The target is the toxin FitB from Acetobacteraceae, a member of a bacterial toxin–antitoxin family. Its binding site spans several helices and their adjoining loops, with nonpolar side chains in the middle and charged and polar groups around them.

Target sequence, which may represent one domain of the protein: MLRPLYLIDTNVFREMGDAGNPYVKAWLDTIDDDQYRISPIVYQEMREGRERERVRLEKKGQDTARVIAQLAALDNFEREYADRQIPITMKISGEVARMLGAKGKNERDVVLAATARIHGMIIVTRNVADFAGRDVDVLNPFQQNPQVRRV

Starting design, a 91-residue minibinder: SRDNSPAGWAARFAEFLRLSAEYSRAIRKLFKQRRPVMRKIFALRRETGSEEKERRTPEGQRLEARADELSLRMRYYSVLWLVAFANLDFV

Backbone model:
């Protein structure tokens, strides 16, 4: 059996630094370099927050040095993780459409679920409940000895 | 005691770039070292007929241990890269 592939949600990335959650960092120490996968929707979410903050600071005439540094780091992230990207293909988009149903809610989480289902990946997230009923494997690394669960 | 001036942020980004380059180089070097080990493992699997039989040989055990050591060292640098990135984003 091949080693599992992990589709990382935004809230996990936010906790990987020195001030982050120690269980997330402990989990990270168990994962090899080639096991990470990144959805463009997660990259968009990370970048969008920084772009909005930059615009807000500029309107107020406030210092933008922090957000400029963070956006430059995201440019570096995109380069370093380009081959870890799982593009949103027509196959994934079709699965998203089937999963949304008539109401069309929670599209970001559905994109992650469809990606994971199509590629046989484990979603790594704090918010396991957001994926309930989507028939995907999830792992919450914000706890000791996290376990993969089918939800 | 963080320096939140423009110069302080420029310095933090410059340090991140230095670390990113260092860790990426280390990972690439380890990957290149691992590649010939994996080629020998696959050749031995073909020769013996299966992964299970290859792993029972002393040569297979040595090759697998070396591949695992290189992978563990790559993980070390990969974790350091992610930590460095997150430290910039979540201050």
């Amino acid at each position: 059996m091949l080693r599992p592939l992990y589709l990382i949600d935004t809230n996990v990335f936010r906790e990987m630094g020195d001030a982050g959650n120690p269980y997330v960092k402990a989990w990270l120490d168990t994962i090899d370099d080639d096991q990470y996968r990144i959805s463009p929707i997660v990259y968009q979410e990370m970048r969008e927050g920084r772009e909005r903050e930059r615009v807000r600071l500029e309107k107020k005439g406030q210092d933008t040095a922090r957000v400029i540094a963070q956006l430059a780091a995201l440019d570096n992230f995109e380069r370093e993780y380009a081959d870890r990207q799982i593009p949103i293909t027509m196959k994934i988009s079709g699965e998203v459409a089937r999963m949304l149903g008539a109401k069309g809610k929670n599209e970001r989480d559905v994109v992650l679920a469809a990606t994971a289902r199509i590629h046989g990946m484990i979603i790594v997230t704090r918010n396991v409940a957001d994926f309930a009923g989507r028939d995907v494997d999830v792992l919450n690394p914000f706890q000791q000895n996290p376990q993969v669960r089918r939800v | 005691s963080r320096d939140n001036s423009p110069a302080g942020w420029a310095a933090r980004f410059a340090e991140f770039l230095r670390l990113s380059a260092e860790y990426s180089r280390a990972i690439r070097k380890l990957f290149k070292q691992r590649r010939p080990v994996m080629r020998k493992i696959f050749a031995l699997r073909r020769e013996t007929g299966s992964e299970e039989k290859e792993r029972r040989t002393p040569e297979g055990q040595r090759l697998e241990a070396r591949a695992d050591e290189l992978s563990l060292r790559m993980r070390y640098y990969s974790v350091l890269w992610l930590v460095a990135f997150a430290n910039l984003d979540f201050v």

The binder's first helix lies along the target from Asp63 to Glu80. Its third helix runs from the target's loop at Asp32 and Asp33, across Met16 and Phe77, to Arg50 and Gln70. Each design is made from the template, the best variant so far, and judged against it. All structures and outcomes reflect how a prediction model sees the interface, and none is a laboratory measurement.

The first design, S71R, is predicted to bind better. In the third helix, Ser71 only grazes the target's Asp32, whereas the longer arginine rests against it and forms a salt bridge. This charge pair is the likely source of the gain, although contacts also shift at the binder's far end, where Phe90 picks up the target's Arg50, Gln70 and Leu74. S71R enters the template.

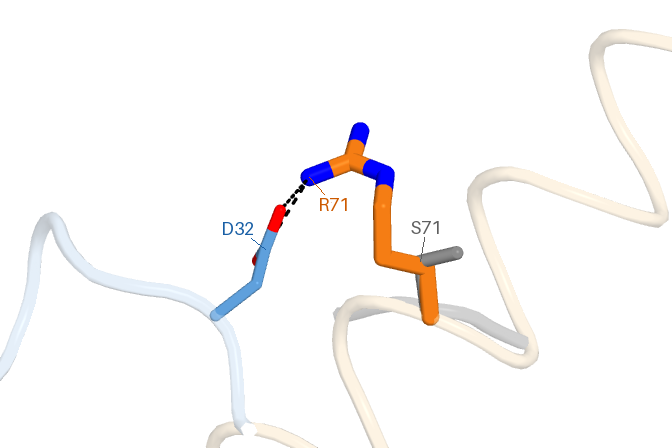
S71R beside the target's Asp32, with the old side chain in gray, the new one in orange and target residues in blue. Dashes in these pictures mark polar contacts in a single prediction; the text counts only contacts that most of the models share.

F16R is computed to be highly unfavorable. Phe16, in the first helix, covers the target's Ala73 and Asn76, and with arginine there the binder cannot be placed reliably. A flexible, charged side chain is probably a poor substitute for a flat ring on this uncharged surface. Phe16 stays.

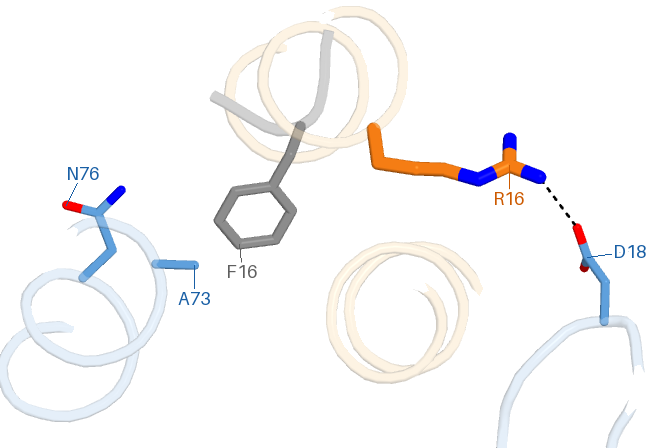
F16R with the target's Asp18, Ala73 and Asn76.

With R71V, the design is far inferior by the score. Valine still touches the target's Asp32 but cannot form the salt bridge, which suggests that the charge of Arg71 matters more than contact alone. Valine's branched side chain is also less suited to a helix. The template keeps arginine.

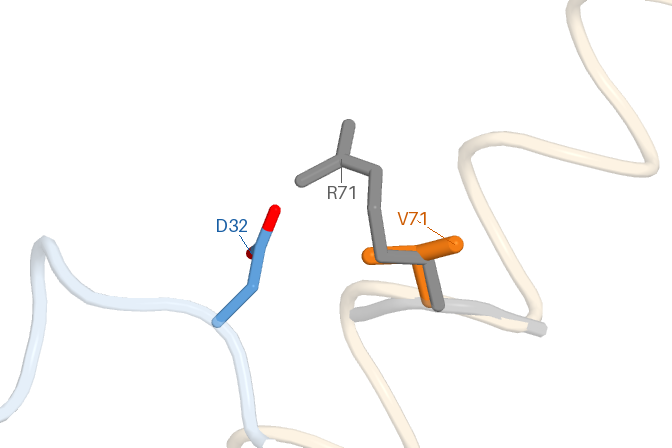
R71V next to the target's Asp32.

The mutation R75N is predicted to be very harmful and is dropped. One turn beyond position 71, Arg75 stretches along the target from Asp29 to Asp32, hydrogen bonding to the backbone of the former and pairing with the charge of the latter. Asparagine makes its own hydrogen bonds, to Asp32 and the backbone of Asp33, but a short, neutral amide apparently cannot replace arginine's broad hold on the loop.

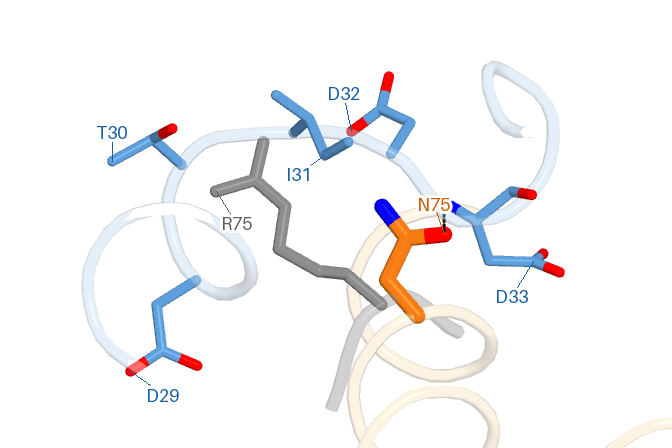
R75N along the target segment from Asp29 to Asp33.

P6N leaves predicted binding about the same. Near the start of the first helix, both proline and asparagine lie against the target's Ala65, and asparagine adds a hydrogen bond to Asp63. At the edge of an interface, such a bond may offer little over the bonds both groups can make with water. Pro6 is retained.

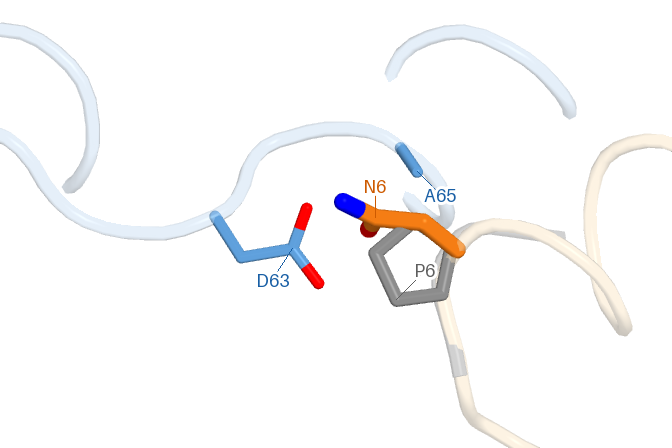
P6N near the target's Asp63 and Ala65.

The S78E design is predicted to bind much worse and is set aside. Ser78, in the third helix, touches the target's Asp33 and hydrogen bonds to it. The glutamate variant has no dependable modelled position, so its contacts are unknown, but repulsion from this acidic loop is a plausible cause.

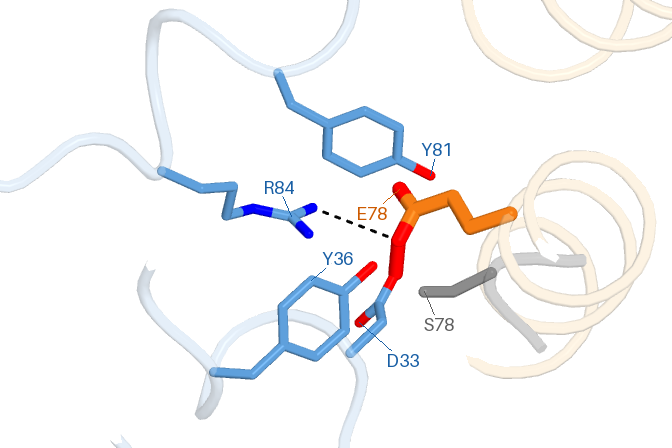
S78E with the target's Asp33, Tyr36, Tyr81 and Arg84.

At the same position, S78L is computed to be strongly unfavorable. Again the placement of the binder is uncertain. Leucine cannot reproduce serine's hydrogen bond, and it may shield the target's Asp33 from water without offering a polar partner in return. Ser78 remains.

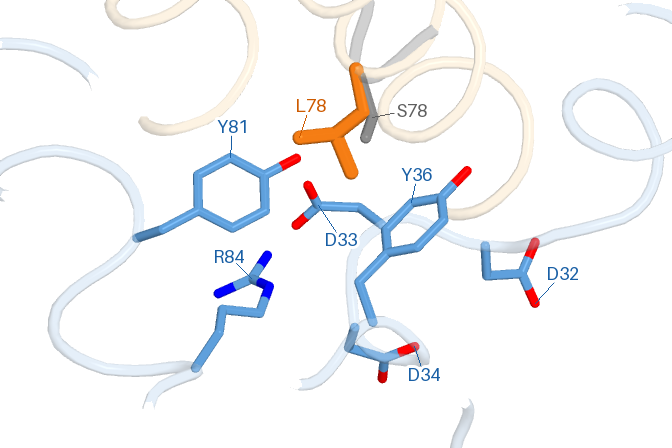
S78L, with the variant overlaid on the template's pose, near the target's Asp32, Asp33, Tyr36 and Tyr81.

V91E is predicted to be harmless but brings no advantage. The binder's last residue, Val91, leans on the target's Arg14, while glutamate finds no lasting partner. Other contacts are both gained and lost, and the valine contact seems dispensable, as is common at a mobile chain end. The template is unchanged.

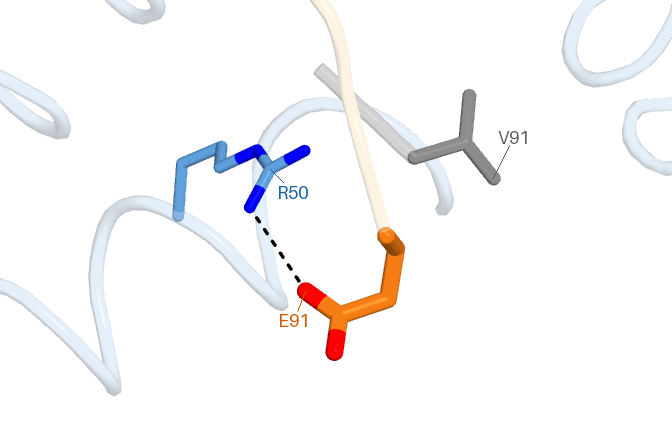
V91E and the target's Arg50, with the earlier binder overlaid on the new pose.

By the score, V83M is markedly inferior, and it is discarded. Val83, in the third helix, fits against the target's Gly17, whereas methionine only skims Met16, Gly17 and Asp18. Glycine lets a partner approach the backbone closely, and compact valine probably suits that narrow spacing better than a long side chain does.

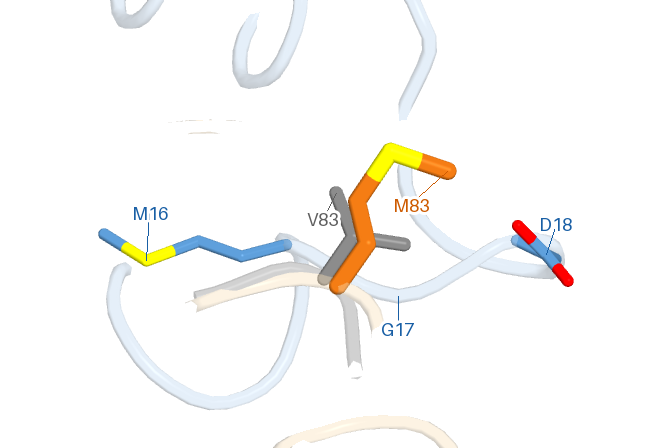
V83M opposite the target's Met16, Gly17 and Asp18.

The mutation D89L is predicted to be helpful. In the template, Asp89 ends the third helix and engages the target only through a backbone hydrogen bond to Gln70. Leucine keeps that bond, adds another from its backbone to Arg50, and nestles among Met46, Arg50, Gln70 and Leu74. The binder's nearby Phe85 also gains contact with Met46. Despite the charge on Arg50, this patch appears to reward nonpolar packing, to which the carbon stems of arginine and glutamine can contribute. D89L joins S71R in the template.

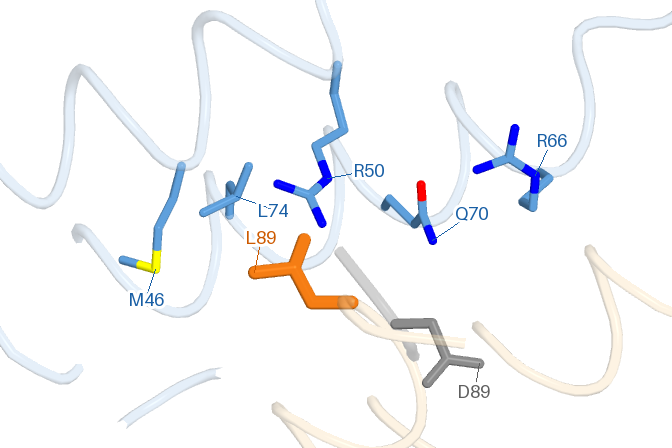
D89L among the target's Met46, Arg50, Arg66, Gln70 and Leu74.

F85H is roughly level with the template by the score. Phe85 contacts the target's Met46, Ala73, Leu74 and Phe77. Histidine keeps only Phe77 from this set but hydrogen bonds to Asn76, which may offset the lost packing. The mutation is not carried forward.

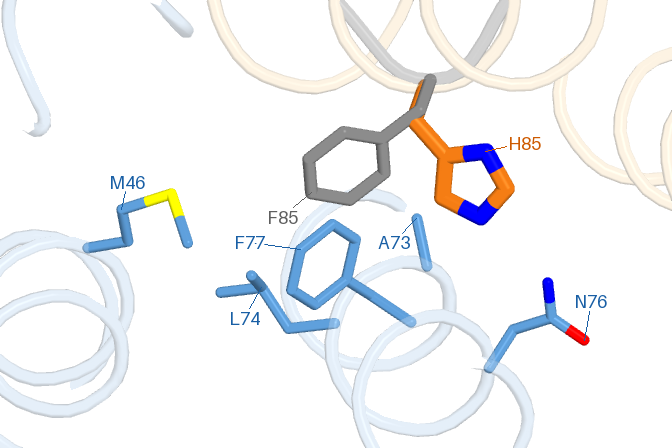
F85H with the target's Met46, Ala73, Leu74, Asn76 and Phe77.

S78R is computed to be neutral. Serine in the current template simply touches the target's Asp33, while arginine forms salt bridges with Asp33 and Glu80 and lies against Tyr36 and Tyr81. The cost of immobilizing a long side chain and stripping water from the charges may cancel these gains. Since arginine fits, bulk alone is unlikely to explain the results for glutamate and leucine, and compatibility with Asp33 is the more consistent reading. The template keeps serine.

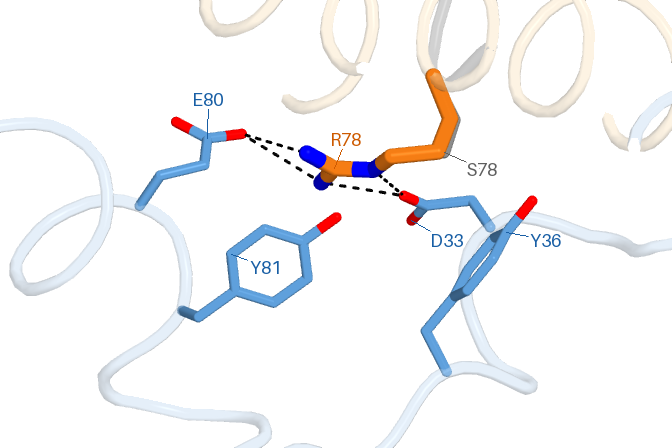
S78R with the target's Asp33, Tyr36, Glu80 and Tyr81.

With R75E, the binder is predicted to bind far worse, so Arg75 stays. Glutamate touches the target's Ile31, Asp32 and Asp33 but loses the hydrogen bond to the Asp29 backbone. It also puts a negative charge close to Asp32, probably turning an attraction into a repulsion.

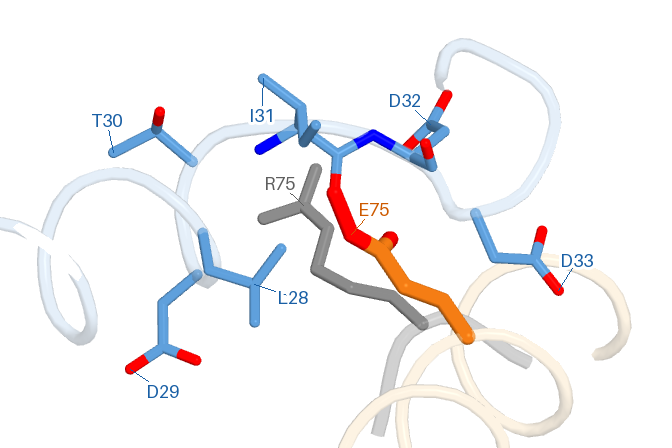
R75E along the target segment from Leu28 to Asp33.

F90W makes no appreciable difference to predicted binding. Just past the third helix, either ring rests on the target's Phe13, Arg14 and Met46. The larger tryptophan reaches no additional partner, so phenylalanine seems sufficient, and it is retained.

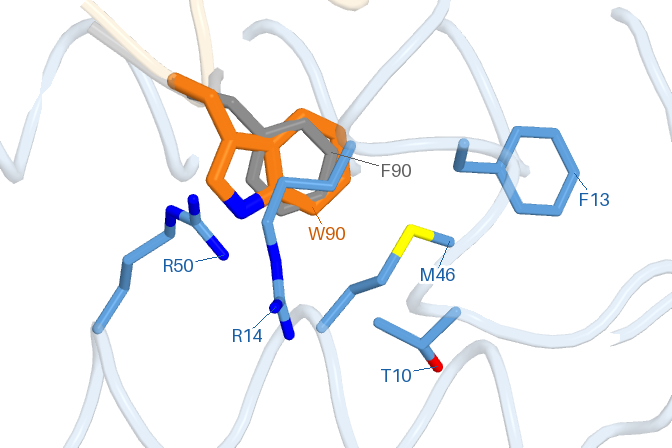
F90W beside the target's Thr10, Phe13, Arg14, Met46 and Arg50.

R75K is computed to be very unfavorable and is not kept. Lysine preserves the positive charge and the hydrogen bond to the target's Asp29 backbone, but it loses the salt bridge to Asp32 and the contact with Thr30. Arginine's broad guanidinium group can evidently serve both polar partners at once, which lysine's single amino group does not do in this model.

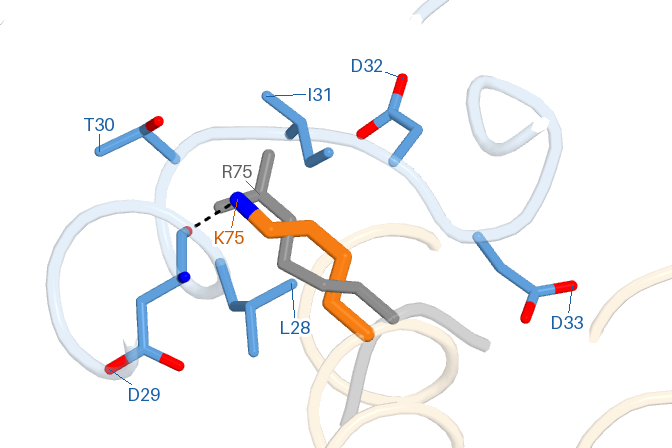
R75K alongside target residues Leu28 to Asp33.

The best design overall is S71R/D89L, which is predicted to bind far better than the starting design and has a confidently modelled interface.

Final sequence: SRDNSPAGWAARFAEFLRLSAEYSRAIRKLFKQRRPVMRKIFALRRETGSEEKERRTPEGQRLEARADELRLRMRYYSVLWLVAFANLLFV

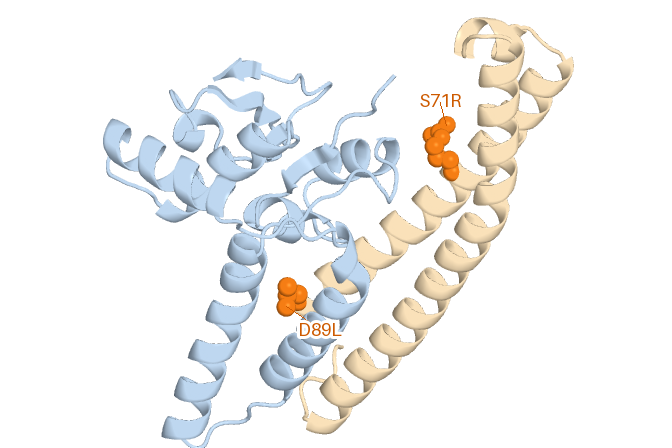
The final complex, with the target in pale blue, the binder in pale orange and the side chains changed by S71R/D89L as orange spheres.

For this target, the predictions favor a helix anchored by charge at one end and by nonpolar packing at the other. Binder positions 71 and 75 are best filled by arginines directed at the target's Asp32, and at 75 even lysine falls well short. At the opposite end, position 89 prefers leucine to aspartate against the target's Met46 and Leu74. Between these anchors, compact Val83 suits the target's Gly17, while Phe16 on the first helix covers its Ala73 and Asn76. The binder's Trp81 and Leu82 also line the central surface, though neither is varied here.

There is latitude at binder position 85 for phenylalanine or histidine, at 90 for phenylalanine or tryptophan, and at 78 for serine or arginine, and the mutations at peripheral positions 6 and 91 matter little. The predictions argue against acidic side chains facing the target's acidic loop, and against valine at 71, leucine at 78, methionine at 83 and arginine at 16.